The target is large ribosomal subunit protein eL33 from Thermoprotei.

Target sequence: MSEQQTKHIRGVIMGYRRGSNTQYNNQVLVKVFIEPKLVGTLVGAKVIASDRYGNVYRGKIIRIHSFNKSIAVVVFKPNIPGQMIGQLVTIIPRR

Starting nanobody, numbered sequentially rather than by an antibody scheme: QVQLQESGGGLVQAGGSLRLSCAASGITSSRYAMAWYRQTPGKQRERIAIIVDEDLRFYVDSVKGRFTISRDDAKNTMYLQMNSLIPEDTAVYYCNLDLYRGYTTTNFWGRGTQVTVSS

Predicted structure:
Amino acid sequence: MSEQQTKHIRGVIMGYRRGSNTQYNNQVLVKVFIEPKLVGTLVGAKVIASDRYGNVYRGKIIRIHSFNKSIAVVVFKPNIPGQMIGQLVTIIPRR
Amino acid sequence: QVQLQESGGGLVQAGGSLRLSCAASGITSSRYAMAWYRQTPGKQRERIAIIVDEDLRFYVDSVKGRFTISRDDAKNTMYLQMNSLIPEDTAVYYCNLDLYRGYTTTNFWGRGTQVTVSS
């Protein structure tokens, strides 16, 4: 039996949000593993990421970058280092 | 019920190549993400590659340029092409799948396939 457990919504860190002359180190694009029609309901959700050293990064979805691709903008505190690109996150919807 | 079966592992000399496959059965939806993990004795499993939506791929630094993840959604099968193998790649390789629907994610693991790279 391959089934293991039910988990919170997952996603993957894609990269930093950038302006023309500015990198927004605290704003990160996250691909959310959810149907496009539902991604808008996740604005305000908590986002939790851990690195391999046990450091925990906590963030919040502040807006949806692309509804049809389920990509959200997340603000993390502390800021996500570049090595976290490609790492999985846990997304916890608001109550 | 979803089941994952890895294949393609084995013994290979350093510098050689292997291709791993992970066939998913019992899938009734195309809404899933798939990843390869590996584990050496005494260490935690490490995700080394992930593929989302057939064209979104990420790799850990230790395998970039050597390993390629791909998937064939018609067959619900994921592949890992492993080139330029080194002894440090010796591990049990596991397939992992996140099946998502609505706000629910169910995670599945395969049984693993041994890869041994000799010098």

All structures and binding effects described here are predicted by computation, and none has been measured in a laboratory.

## Candidate 1: D53E+F58V+Y100I

The starting nanobody is the first template, the design being edited. Its D53 forms a salt bridge with target K31, F58 covers target V12, M14, I85 and G86, and Y100 lies against target F33 and I34.

Predicted affinity decreases sharply. E53 and I100 keep their predecessors' partners, but V58 reaches only G86. Uncovering that largely hydrophobic patch is a plausible cause, though the substitutions are not tested separately.

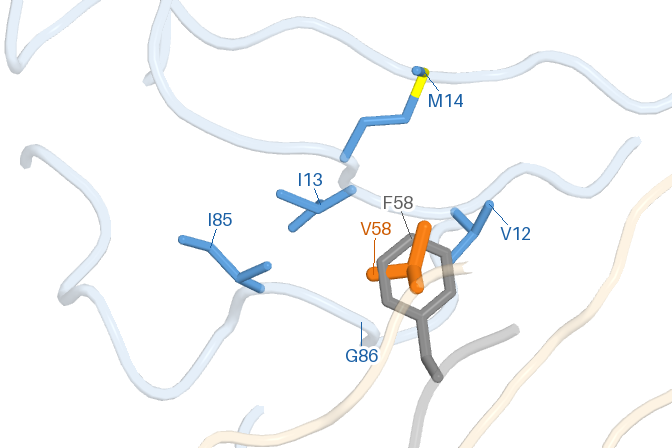
F58V beside target V12, M14, I85 and G86, with the old side chain gray, the new one orange and target residues blue. These views use one predicted model apiece and draw its polar contacts as dashes; the description keeps to bonds found in a majority of the models.

## Candidate 2: D53V+Y103H+F108D

Binder D53 pairs with target K31, and F108 grazes the target's N-terminus. Y103, in CDR3, nestles among target I9, I34, L38 and L42 and hydrogen-bonds to T41.

This candidate is predicted to bind much worse, in a different pose. V53 meets target F33, while H103 and D108 find no stable partner. Losing both the salt bridge and the tyrosine's contacts probably undermines the original arrangement.

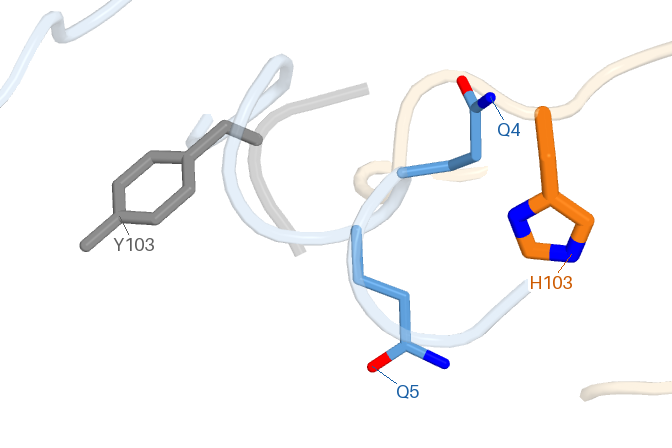
Y103H near target Q4 and Q5, with the old binder overlaid on the new pose.

## Candidate 3: L56Q+F58Y+F108W

In CDR2, L56 touches target M14 and K31, and F58 covers the patch around target V12 and I85. Binder F108 skims target S2, E3 and Q4.

Predicted affinity decreases. W108 settles more firmly against those N-terminal residues, but Q56 loses M14 and Y58 loses I85. Added polarity seems to suit this hydrophobic surface poorly.

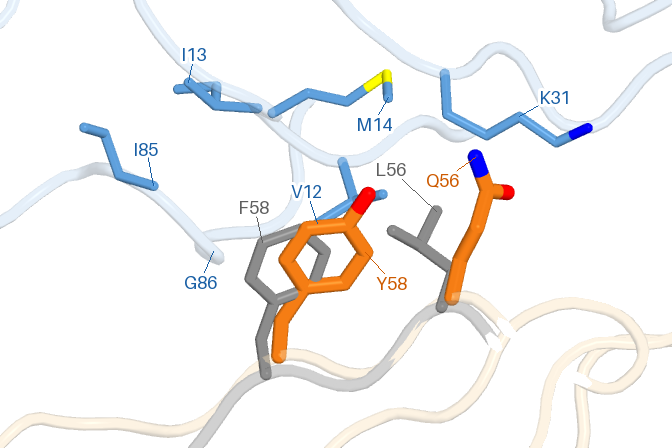
F58Y and L56Q with target V12, M14, K31, I85 and G86.

## Candidate 4: I50K+G102A+T105L

Binder I50 rests on target L88, and G102 makes a backbone hydrogen bond to target E35. T105 pairs its backbone with target K7 and leans on R10.

The result is a large decrease in predicted affinity. The pose changes, with K50 bonding to the backbone of target G86 and neither A102 nor L105 holding a contact. Extra bulk in CDR3 or a charge beside the target leucine could be responsible.

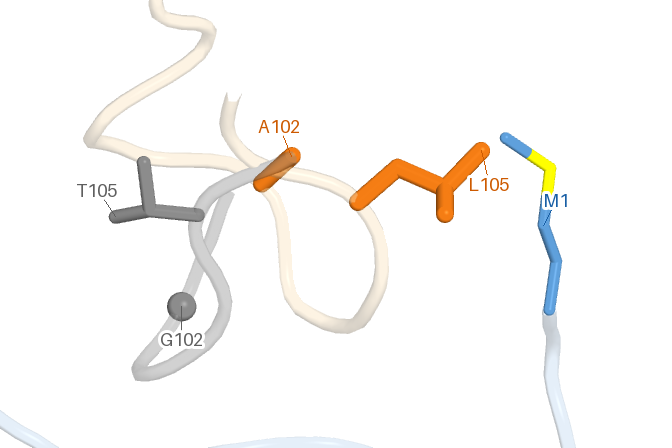
T105L and G102A with target M1, the old binder superimposed on the new pose.

## Candidate 5: Y103T+F108L

Binder Y103 fills the site formed by target I9, I34, L38, T41 and L42, whereas F108 only brushes the target's N-terminus.

The pair is predicted to bind worse. L108 touches target E3, and T103 retains only I9. Threonine is probably too short to span the surface that the aromatic ring covers.

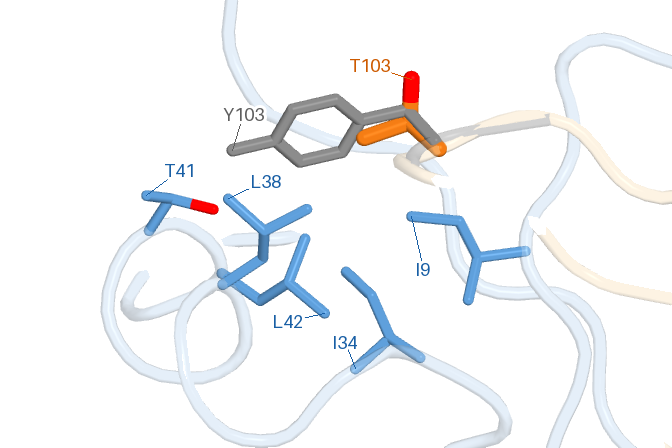
Y103T among target I9, I34, L38, T41 and L42.

## Candidate 6: R31N+N107E

Binder R31, in CDR1, contacts target E35. N107 pairs its backbone with target Q5 and lies alongside K7.

Predicted affinity increases, and this candidate becomes the template. E107 preserves the asparagine's contacts and adds salt bridges to target K7 and R10, while N31 hardly reaches E35. Placing a carboxylate by these basic side chains is the likeliest source of the gain.

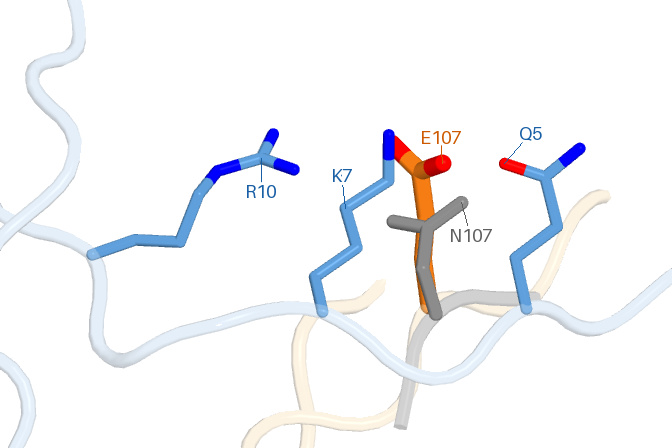
N107E with target Q5, K7 and R10.

## Candidate 7: T28G+S30R+N31K

These substitutions all fall in CDR1, where T28 and S30 have no lasting target contact and N31 grazes target E35.

The candidate is predicted to bind better and is carried forward as the template. Binder K31 now rests against target P36, although G28 and R30 stay off the interface. Further away, D98 gains contact with target F33, T104 with target T6, and T105 with the backbone of target R10. The benefit may come from the lysine, from a subtle settling of the loops, or both.

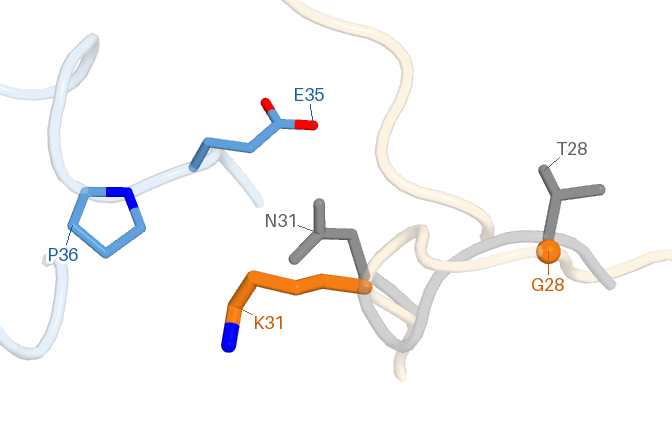
N31K and T28G with target E35 and P36.

## Candidate 8: T105W+T106S+E107R

This stretch of CDR3 runs along the target's N-terminal strand. T105 bonds to the backbones of target K7 and R10, T106 skims target Q4 to T6, and E107 forms salt bridges with K7 and R10.

Predicted affinity decreases steeply. The backbone pairing slips, joining W105 to target T6 and R107 to target Q4. R107 also sits near the positive R10, which loses its bridge to binder D98. Charge repulsion and tryptophan's bulk probably both contribute.

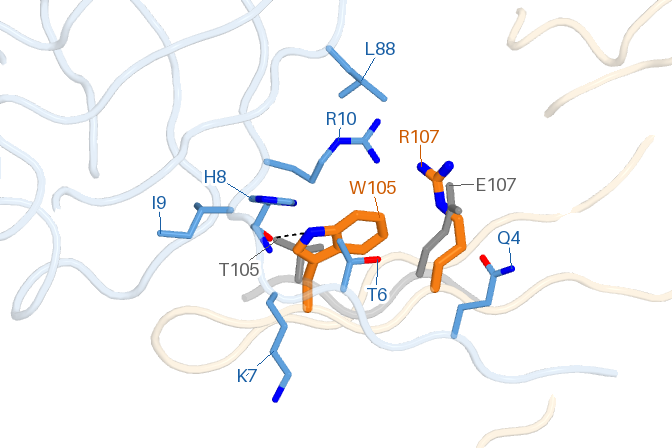
T105W and E107R with target Q4, T6, K7, H8 and R10.

## Candidate 9: Y100Q+G102K+T106I

Binder Y100 lies on target F33 and I34. G102 makes only glancing contact around target E35 and L38, as does T106 around target Q5.

This combination is predicted to bind far worse. New hydrogen bonds form to the backbones of target I34 and E35, and I106 meets Q5. However, binder K31, L56 and Y103 lose target P36, K31 and I9, respectively. The loop may be gaining its new bonds at the expense of the wider fit.

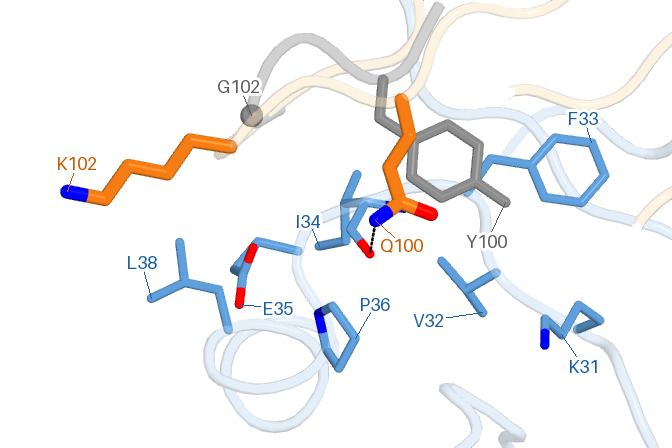
Y100Q and G102K with target F33, I34, E35 and L38.

## Candidate 10: F58Y+Y103Q+E107H

In the template, F58 touches target V12, I85 and G86, Y103 occupies the hydrophobic site beside target T41, and E107 pairs with target K7 and R10.

A large decrease in predicted affinity follows. Y58 loses I85, Q103 keeps only target L38, and H107 makes no salt bridge. Hydrophobic contact and charge pairing weaken together, so the cost is probably shared.

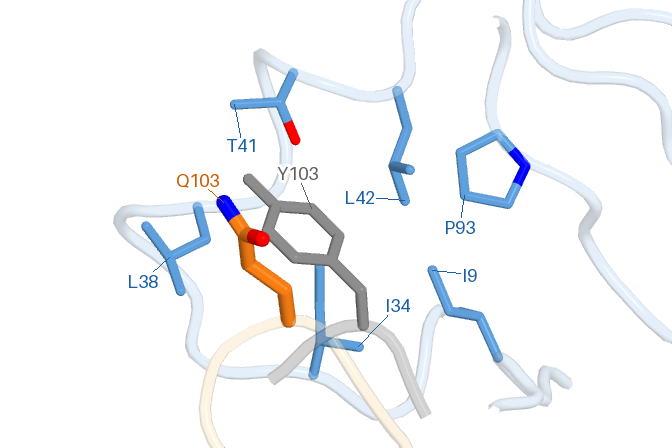
Y103Q with target I9, I34, L38, T41 and L42.

## Candidate 11: D98K+Y100M

Binder D98 forms a salt bridge with target R10 and touches F33, while Y100 contacts target F33 and I34.

Predicted affinity decreases greatly. M100 keeps the tyrosine's partners, and K98 lies against target F33 and L88 without the bridge. The backbone pairing of binder T105 also moves from target K7 to H8. Reversing the charge beside R10 is the leading suspect, though losing the aromatic ring may matter too.

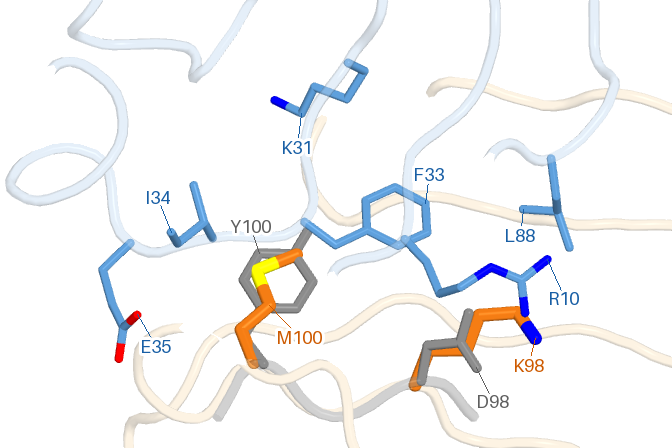
Y100M and D98K with target R10, F33, I34 and L88.

## Candidate 12: Y103F+T104P+F108Y

Binder Y103 hydrogen-bonds to target T41 from within its hydrophobic site, T104 touches target T6, and F108 touches target Q4.

The candidate is predicted to bind much worse. F103 shifts to target I9 and P93, P104 meets target K7 and H8, and Y108 disengages. Backbone bonds to target Q5 and K7 disappear. Phenylalanine lacks the hydroxyl for T41 and proline restricts the backbone, so either could displace the loop.

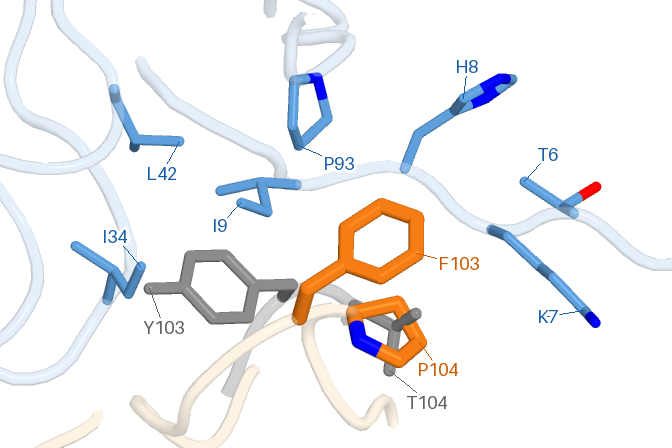
Y103F and T104P with target T6, K7, H8, I9 and P93.

## Candidate 13: T105V+E107D

Binder T105 hydrogen-bonds to the backbones of target K7 and R10, and E107 forms salt bridges with their side chains.

Predicted affinity is essentially unchanged, and the template stays. V105 loses the hydrogen bond to R10 and the shorter D107 bridges only to K7, but backbone pairing survives. New hydrogen bonds link D107 to target Q5 and T106 to target T6. Preserving shape at 105 and charge at 107 appears to be enough.

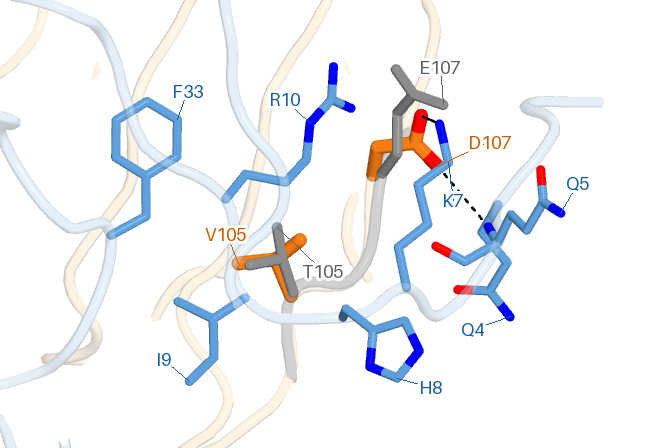
T105V and E107D with target Q5, K7 and R10.

## Candidate 14: I50P+D53S+T106N

Binder D53 holds its salt bridge with target K31. I50 sits loosely by target F33, G86 and L88, and T106 by target Q4 to T6.

Here predicted affinity decreases. P50 contacts G86 and N106 hydrogen-bonds to T6, but S53 has no steady partner, and framework R47 loses its bond to target Q87. The missing salt bridge, or strain from proline, may outweigh the additions.

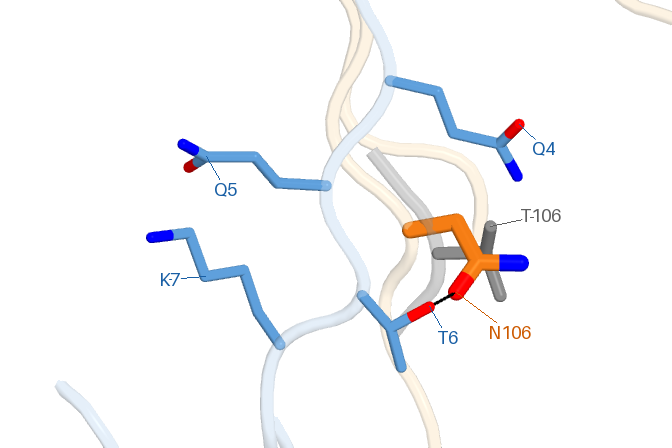
T106N beside target Q4, Q5, T6 and K7.

## Candidate 15: R57I+R101S+T104I

Neither R57 in CDR2 nor R101 in CDR3 engages the target consistently, while T104 touches target T6.

This candidate is predicted to bind better and takes over as the template. I104 still contacts T6, I57 and S101 remain unengaged, and framework L4 regains a backbone hydrogen bond to target S2. The contacts do not clearly explain the gain. Isoleucine may fit T6 better, or shedding positive charge may help against a site bearing lysines and arginine.

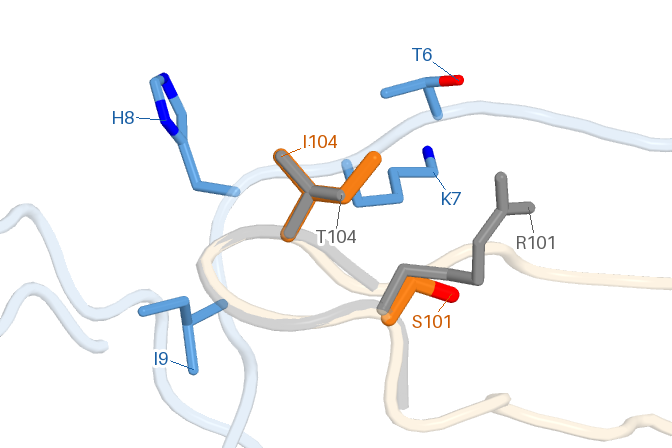
T104I and R101S with target T6, K7, H8 and I9.

## Candidate 16: S29I+R30S+I104V

Binder S29 and R30 have no stable target partners, and I104 rests on target T6.

Predicted affinity decreases sharply. V104 only brushes target T6 and K7, and I29 and S30 remain off the interface. Binder K31 loses target P36, D98 loses target F33, and T105 loses its hydrogen bond to target R10. These contacts first appear alongside R30 in candidate 7, suggesting an indirect role for CDR1, though the shorter valine may also contribute.

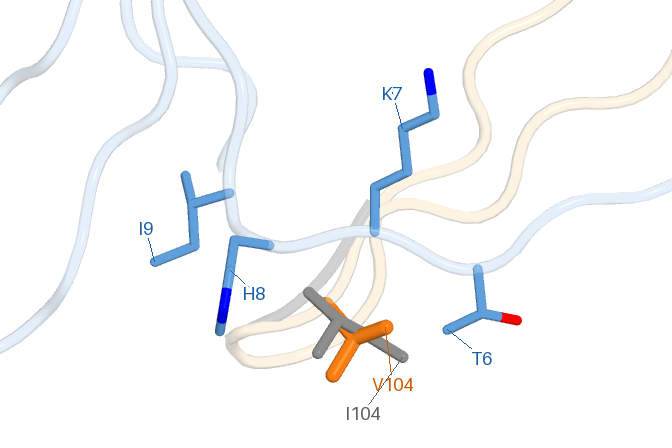
I104V with target T6, K7, H8 and I9.

## Candidate 17: G28T+A33P+I104V

Binder G28 makes no steady contact, A33 sits against target F33, and I104 against target T6.

The candidate is predicted to bind worse. T28 stays unengaged, P33 keeps F33, and V104 moves to target Q5. Binder K31 leaves target P36, and D53 loses its bridge to target K31. A stiffer CDR1 might be responsible, but I104V is shared with the previous candidate and is also suspect.

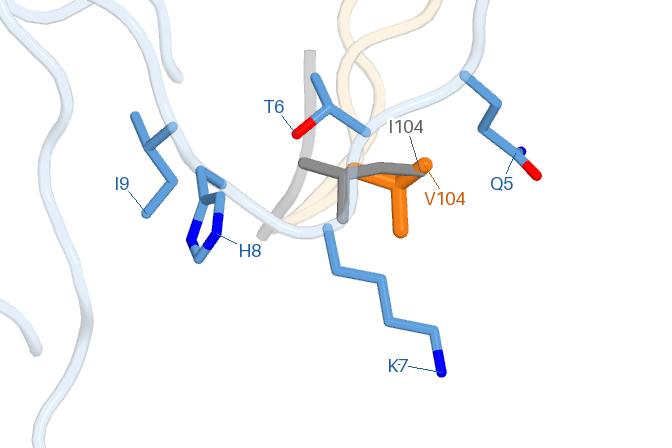
I104V with target Q5, T6, K7 and H8.

## Candidate 18: D53V+Y103I+T105Y

Binder D53 pairs with target K31, Y103 fills the site around target L38 and T41, and T105 bonds to target K7 and R10.

Predicted affinity decreases greatly, and the template is retained. No reliable binding arrangement emerges, so new contacts cannot be assigned. Disturbing these separate anchors at once probably leaves too little to position the nanobody.

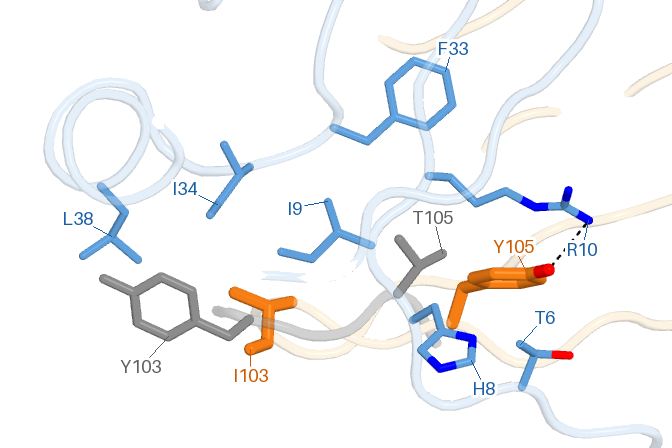
T105Y and Y103I with target I9, R10, F33, I34 and L38.

## The final design and what the target favors

Candidate 15 is the best design overall. It carries T28G+S30R+R31K+R57I+R101S+T104I+N107E and is predicted to bind far better than the starting nanobody, with a confidently modelled interface.

Final sequence: QVQLQESGGGLVQAGGSLRLSCAASGIGSRKYAMAWYRQTPGKQRERIAIIVDEDLIFYVDSVKGRFTISRDDAKNTMYLQMNSLIPEDTAVYYCNLDLYSGYITTEFWGRGTQVTVSS

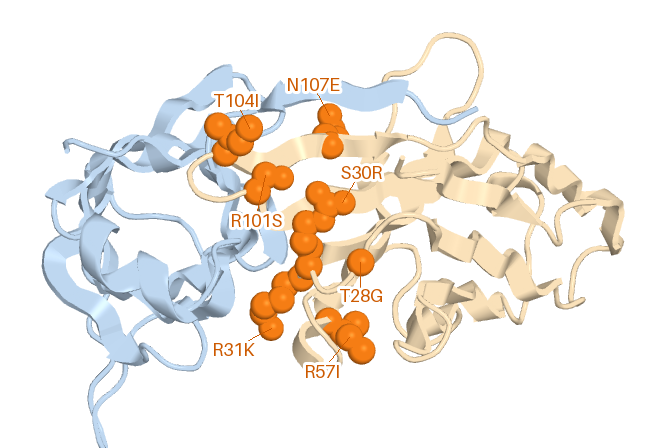
The whole final complex, with the target pale blue, the binder pale orange and side chains that differ from the start as orange spheres.

Because substitutions always come in groups, preferences at single positions are inferences. The predictions favor a CDR3 whose backbone at 105 and 107 pairs with target K7 and Q5. That arrangement suits a compact, branched threonine or valine at 105, with acidic residues at 98 and 107 to complement target R10 and K7. Tyrosine is favored at 103, where it combines contact with target I9, I34, L38 and L42 with a hydrogen bond to T41.

Around this core, the predictions favor aromatic Y100 against target F33 and I34, hydrophobic L56 and F58 over target M14, V12 and I85, and acidic D53 opposite target K31. Binder K31 against target P36 and I104 against target T6 appear to support the edges.

The changes to avoid, by these predictions, are positive charge at binder 98 or 107, bulky residues at 105, replacement of Y103 or Y100, loss of the acid at 53, and smaller or more polar side chains on the hydrophobic CDR2 contacts. Every candidate with a new proline is also predicted to bind worse. New contacts generally fail to raise predicted affinity when they come at the cost of these anchors.